The binder covered a surface formed by the target's N-terminal strands, their neighboring loops and the end of a helix. The target was an HNH endonuclease from an unclassified Caudoviricetes phage, and the binder was a nanobody, numbered here sequentially along its chain.

Target sequence: MVPIKLGRRTYLVDEWGNITKIRGTGLKSVHPDKDGYLKVTCMYLDEDGVYKTYNGFVHRIVYEAFHGEIPGDMTVDHIDNDKLNNHYSNLQLLTAVDNSNKSHAKHWTVTTPDGNQFEVWNLEKFCRDNKLHASHIKTGTYKGWKARRVDG

Starting nanobody: QVQLVESGGGLVQAGGSLRLSCAASGFTVRTADMRWYRQAPGKEREWVAAIVEDTGETYYADSVKGRFTISRDNAKNTVYLQMNSLKPEDTAVYYCNVDVDEPNSGSGNYWGQGTQVTVSA

Modelled complex:
């Protein structure tokens, strides 16, 4: 559980995006927006004692809690493309360029010659940077490397 | 102006201890949620520990529970991270972080410059 401030009040957020009051019980209710992203609404009093509403995306809240402040105009993206999977390990930052490239490319699990695995959202760029051929590792093993598609 | 200055990093053998300090200015640490993050080479920055405003309740990442202790000294306006039983995987740059909500000062999220901790096998 990570304490994070939402609308001048401190809440606890877990690794899955469940949000509770720091000294309360029960989860905050979340609702999808028109595009399927989960949102939370939190009430607070401003410095003048006027009620205000904080509205935020659960995936951005989780990212900020576990990884820190989101820079500039970057977006928080769901690696597996499941907008309901807000686990912090399923969240990454994308620029506008990276987000466009991801929408045209598939997510992949890459296995190294030593058997280690990691996920790649732009397999073509990864292969270029590592002197590999994406077509060869998608269908089989090439120099001990292989890649498998990860569908959301 | 809000400033955070970390110190106390260094090279230490596995099993050793270090204490990091985060000296704060431009706000009062008792009235803010203070957090430690760390970033190892090639990895995303990760949360380590937090101490909440007023109550002083403490929270820890699972990887450091029982080994690290966050504390504050309100008179010195300073937050500490006591790191015991250090492991090579604790090697990282450690950052102090605060979310300031001060009237007439503008709220914001602020970071220190970081302090390097290196734990040799």

Nothing was measured in a laboratory: every structure and outcome was computed. Each design was built on, and compared with, the best one so far, called the parent.

## Design 1: Glu53 and CDR3

E53P changed a CDR2 glutamate that formed a salt bridge with the target's Lys5. In CDR3, P103D and N104D changed residues that respectively rested against and grazed the target's Glu47. The prediction was far worse than for the parent, with no reliable pose. Losing a salt bridge while placing acids beside a glutamate may have been costly.

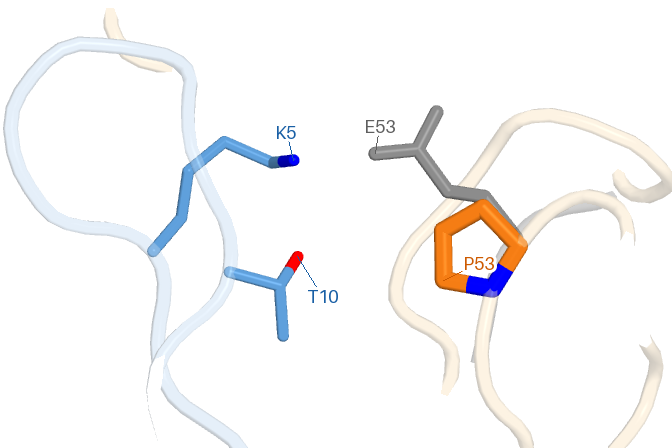
E53P near the target's Lys5 and Thr10, overlaid on the parent's pose, with the old side chain gray, the new one orange and target residues blue. Only one of the repeated predictions is pictured each time, with dashes for its possible hydrogen bonds; the description keeps to bonds found in a majority of the models.

## Design 2: All three CDRs

D33E lengthened a CDR1 residue bonded to the target's Lys5 and Thr10. Y59G removed a ring lying across the target's Pro3, Leu12 and Ile22, and D101F replaced an acid paired with its Arg8. With these mutations, the modelled complex was far less stable. No dependable pose emerged, so the damage could not be traced to any one change.

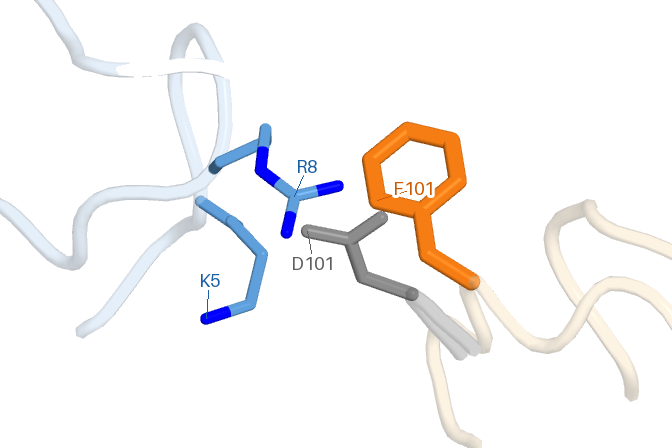
D101F near the target's Lys5 and Arg8, overlaid on the parent's pose.

## Design 3: Two tyrosines

E57Y replaced a CDR2 glutamate paired with the target's Arg23, and P103Y replaced the proline against its Glu47. When both were introduced, predicted binding was about the same, and the parent stayed. The binder's Tyr103 kept the Glu47 contact, while Tyr57 found no lasting partner. The Arg23 salt bridge therefore seemed dispensable.

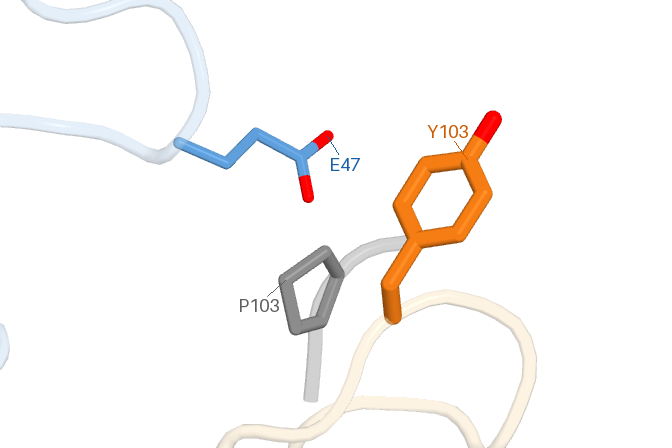
P103Y beside the target's Glu47.

## Design 4: CDR2 and Asn109

T55G and E57I changed residues that contacted the target's Arg23, while N109Y changed a CDR3 residue against its Glu69. Introducing them kept predicted affinity about level, and the parent stayed. The binder's Tyr109 still met Glu69, but Gly55 and Ile57 made no persistent contact, again suggesting that Arg23 contributed little.

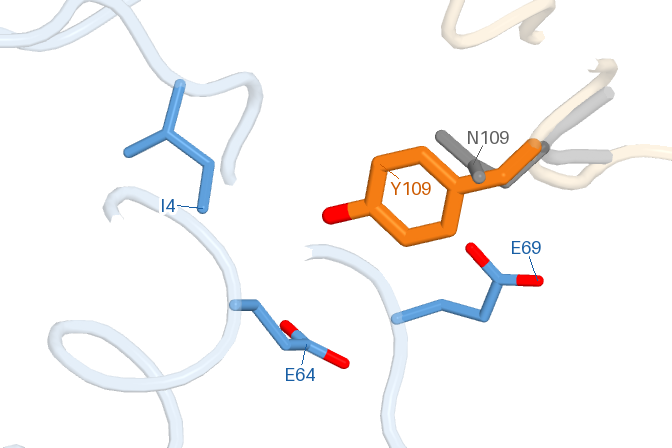
N109Y with the target's Ile4, Glu64 and Glu69.

## Design 5: Positions 59, 101 and 109

Y59F removed the hydroxyl from the ring over the target's Pro3, Leu12 and Ile22. D101N neutralized the partner of the target's Arg8, and N109T changed the neighbor of its Glu69. Against the parent, the computed result was far worse. There was no trustworthy pose to explain why such modest changes cost so much.

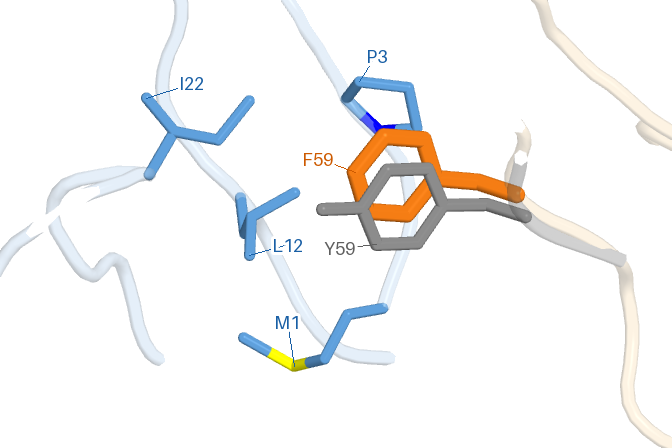
Y59F with the target's Met1, Pro3, Leu12 and Ile22.

## Design 6: Along CDR3

D99E lengthened an acid that brushed the target's Lys5, V100E charged a residue with no regular target contact, and N109S shortened the one against the target's Glu69. A binder carrying all three was expected to form a far less stable complex. Its pose was uncertain, leaving the cause unknown.

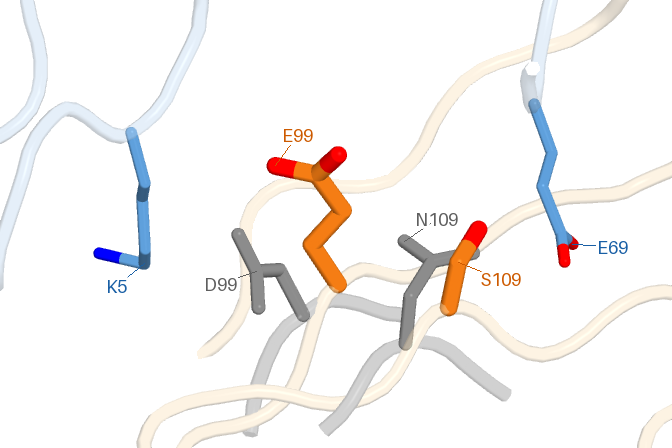
N109S and D99E with the target's Lys5 and Glu69.

## Design 7: Val52 and two acids

V52F enlarged a CDR2 residue nestled against the target's Pro3 and Ile22. E57D and D101A altered the acids paired with its Arg23 and Arg8, respectively. Once these were introduced, predicted binding was weaker, and no convincing pose was found. Crowding by phenylalanine was a possible cause, though it was not tested alone.

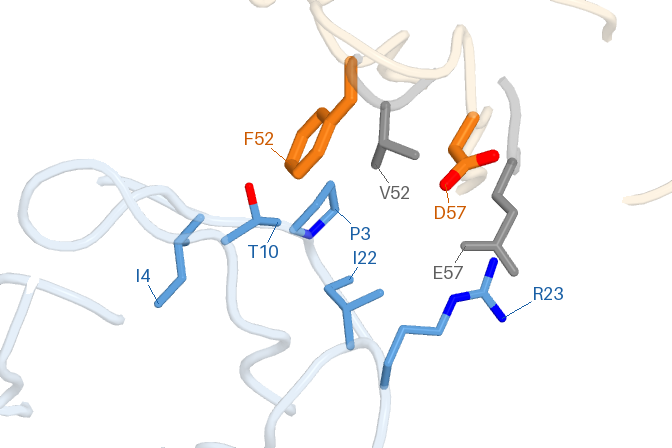
V52F and E57D with the target's Pro3, Ile4, Thr10, Ile22 and Arg23.

## Design 8: Ser105 and Asn109

S105G removed a CDR3 side chain with no stable target contact, and N109H replaced the asparagine against the target's Glu69. The pair raised predicted affinity, and this design became the parent.

The binder's Gly105 lightly touched the target's Arg8 and Tyr44, and His109 only skimmed Glu69. The target's Lys5 lost its salt bridge to the binder's Asp33 but gained one to Asp101, along with packing from Asp99. The binder's Glu57 lost its bridge to Arg23. CDR3 may have settled differently, though neither mutation could be credited alone.

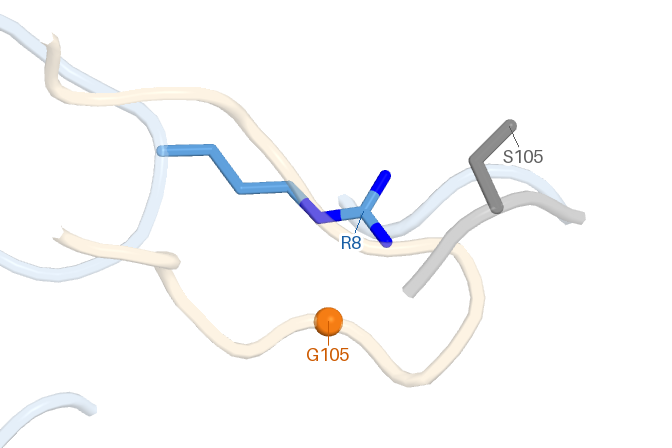
S105G near the target's Arg8, with the old binder overlaid on the new pose.

## Design 9: CDR2 and Gly105

E57I changed a residue now just reaching the target's Ile22, and Y59F changed the ring over its Pro3, Leu12 and Ile22. G105Y enlarged the glycine near the target's Arg8 and Tyr44. The prediction was worse than for the parent.

The binder's Phe59 lost Ile22, Tyr105 made no lasting contact, and Asp99 and Asp101 lost their hold on the target's Lys5. That loosening of CDR3 may have mattered.

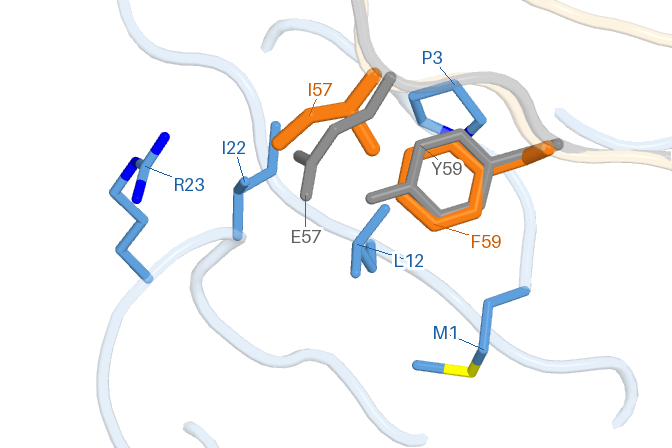
Y59F and E57I with the target's Met1, Pro3, Leu12, Ile22 and Arg23.

## Design 10: Positions 33, 55 and 101

D33L replaced an acid hydrogen-bonded to the target's Thr10, and T55S trimmed a residue grazing its Arg23. D101N neutralized the acid that paired with the target's Lys5 and lay against Arg8. With these changes, the modelled complex was more stable, making this the new parent.

The binder's Leu33 lay along the target's Pro3, Ile4 and Lys5, while Asn101 kept only the Arg8 contact. Ser55 and Glu57 bonded to the target's Arg23, and Glu53 to its Thr10. Leucine plausibly suited the strand's nonpolar surface, although its effect was not isolated.

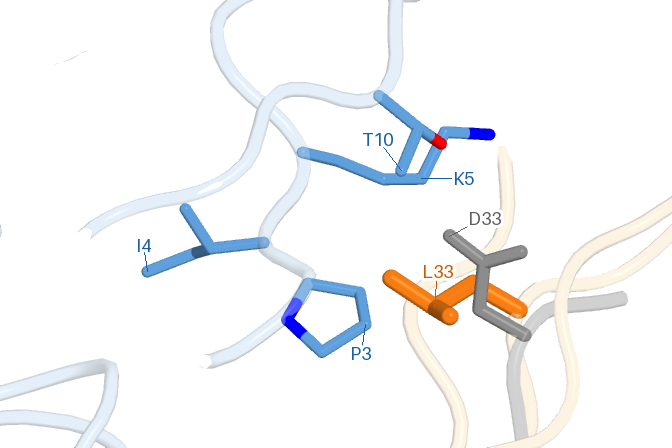
D33L with the target's Pro3, Ile4, Lys5 and Thr10.

## Design 11: Positions 99 and 101

D99E lengthened the acid against the target's Lys5, and N101D restored the charge beside its Arg8. When both were introduced, the predicted complex was tighter, and this design became the parent.

The binder's Glu99 hydrogen-bonded to the backbone of Lys5, and Asp101 regained its salt bridge to that lysine. The backbones of the binder's Glu102, Gly105 and Gly106 bonded to Arg8, while Tyr59 lost the target's Ile22. The acids probably helped anchor CDR3 on this basic patch. D99E had also appeared in the much poorer design 6, so its context evidently mattered.

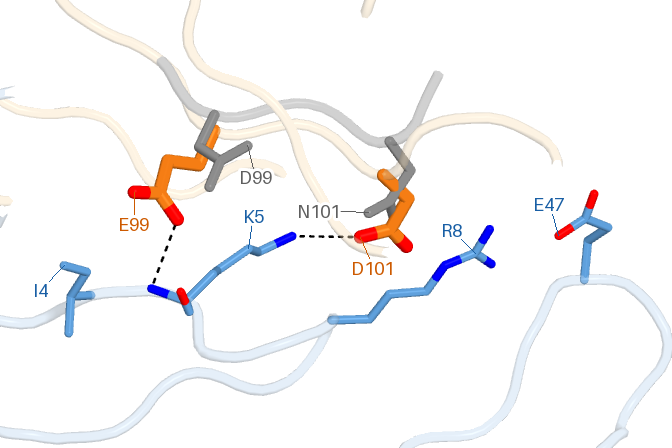
N101D and D99E with the target's Ile4, Lys5, Arg8 and Glu47.

## Design 12: Ala50 and CDR3

A50F enlarged a CDR2 residue against the target's Pro3, and P103I replaced one brushing its Arg8 and Glu47. G106E changed a glycine whose backbone bonded to the target's Arg8 and Tyr44. Introducing these lowered predicted affinity.

The binder's Phe50 added contact with the target's Val2, but Ile103 and Glu106 had no consistent partners. Hydrogen bonds from the binder's Arg35 to Pro3 and Asn104 to Glu47 also vanished. Extra packing apparently could not offset the lost bonds.

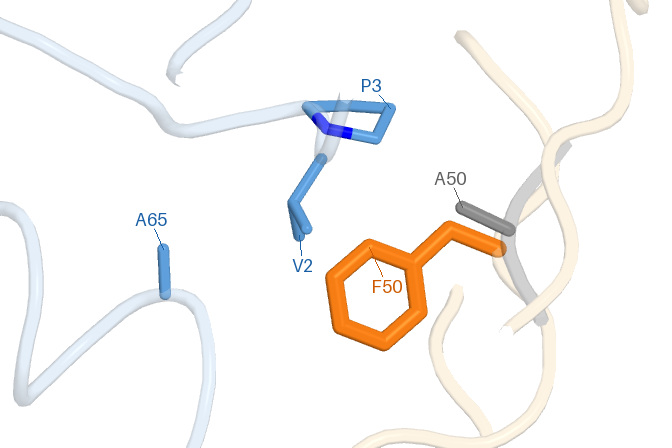
A50F with the target's Val2, Pro3 and Ala65.

## Design 13: Arg35 and Glu53

R35L replaced a CDR1 arginine hydrogen-bonded to the backbone of the target's Pro3, and E53T shortened the glutamate bonded to its Thr10. Relative to the parent, the computed outcome was far worse.

The nanobody adopted a different pose, with Leu35 just touching Thr10 and Thr53 making no regular contact. The original long polar side chains may have helped position it.

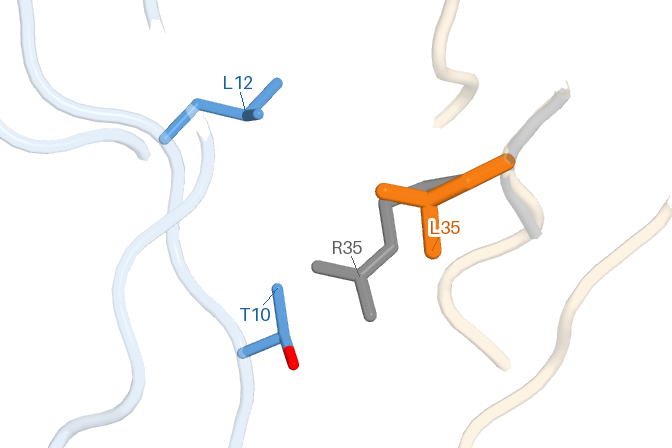
R35L near the target's Thr10 and Leu12, with the old binder overlaid on the new pose.

## Design 14: Glu99 and Gly106

E99R reversed the charge of the residue holding the target's Lys5, and G106S changed the glycine bonded to its Arg8 and Tyr44. With both, the complex was expected to be less stable.

The binder's Arg99 kept the Lys5 contacts, and Asp101 gained a salt bridge to Arg8, but Ser106 disengaged. The binder's Arg35, Glu102 and Asn104 also lost hydrogen bonds. As in design 12, the loop may have needed a backbone shape that glycine adopts most easily.

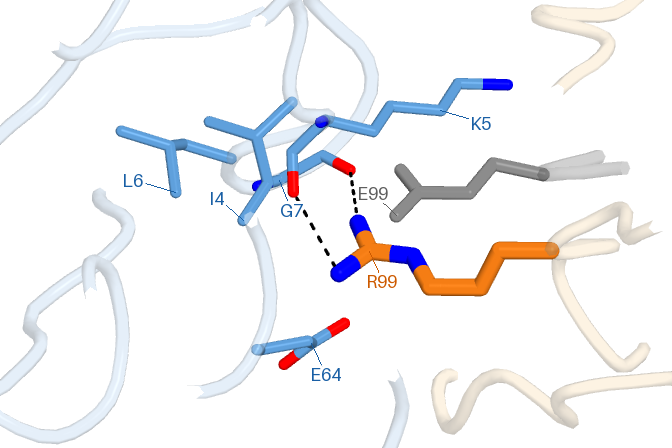
E99R with the target's Ile4, Lys5, Leu6, Gly7 and Glu64.

## Design 15: Two lysines

Y59K replaced the ring over the target's Pro3 and Leu12, and G105K changed a glycine whose backbone bonded to its Arg8. When these were introduced, predicted binding was essentially unchanged, and the parent stayed.

Both lysines preserved those contacts. Lysine's hydrocarbon stem could presumably stand in for the ring, and the bond at position 105 did not require glycine.

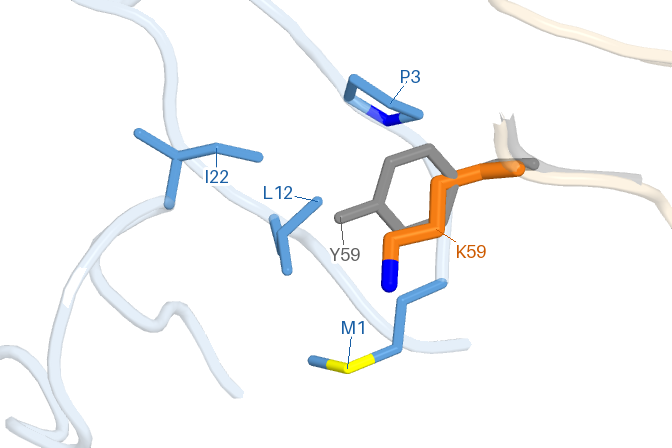
Y59K with the target's Met1, Pro3, Leu12 and Ile22.

## What the predictions favored

Design 11 was the best overall, predicted to be far better than the start and modelled with a confident interface. It carried D33L, T55S, D99E, S105G and N109H.

Final nanobody: QVQLVESGGGLVQAGGSLRLSCAASGFTVRTALMRWYRQAPGKEREWVAAIVEDSGETYYADSVKGRFTISRDNAKNTVYLQMNSLKPEDTAVYYCNVEVDEPNGGSGHYWGQGTQVTVSA

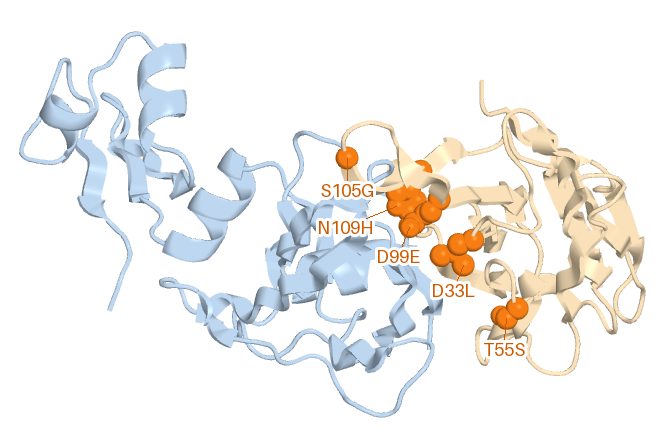
The final complex, with the target pale blue, the binder pale orange and side chains differing from the start as orange spheres.

The predictions favored nonpolar cover for the target's Pro3 and its neighbors, supplied by the binder's Leu33, Ala50, Val52 and Tyr59 (or a lysine at 59). Alongside, the binder's long polar Arg35 and Glu53 bonded to the target's Pro3 backbone and Thr10.

On the target's basic Lys5–Arg8 stretch, they favored acids at binder positions 99 and 101 and glycine at 106, within a loop that bonded largely through its backbone. The target's helix end, from Tyr63 to Glu69, was held by the binder's His109 and the never-mutated framework residues Tyr37, Glu44, Arg45, Trp47 and Trp111. Pairing with the target's Arg23 appeared optional.

The predictions argued against replacing the binder's Arg35, Glu53 or Gly106, placing bulky rings at 50 or 52, and adding acids beside the target's Glu47. Each of those warnings remained tentative, because every design combined several mutations.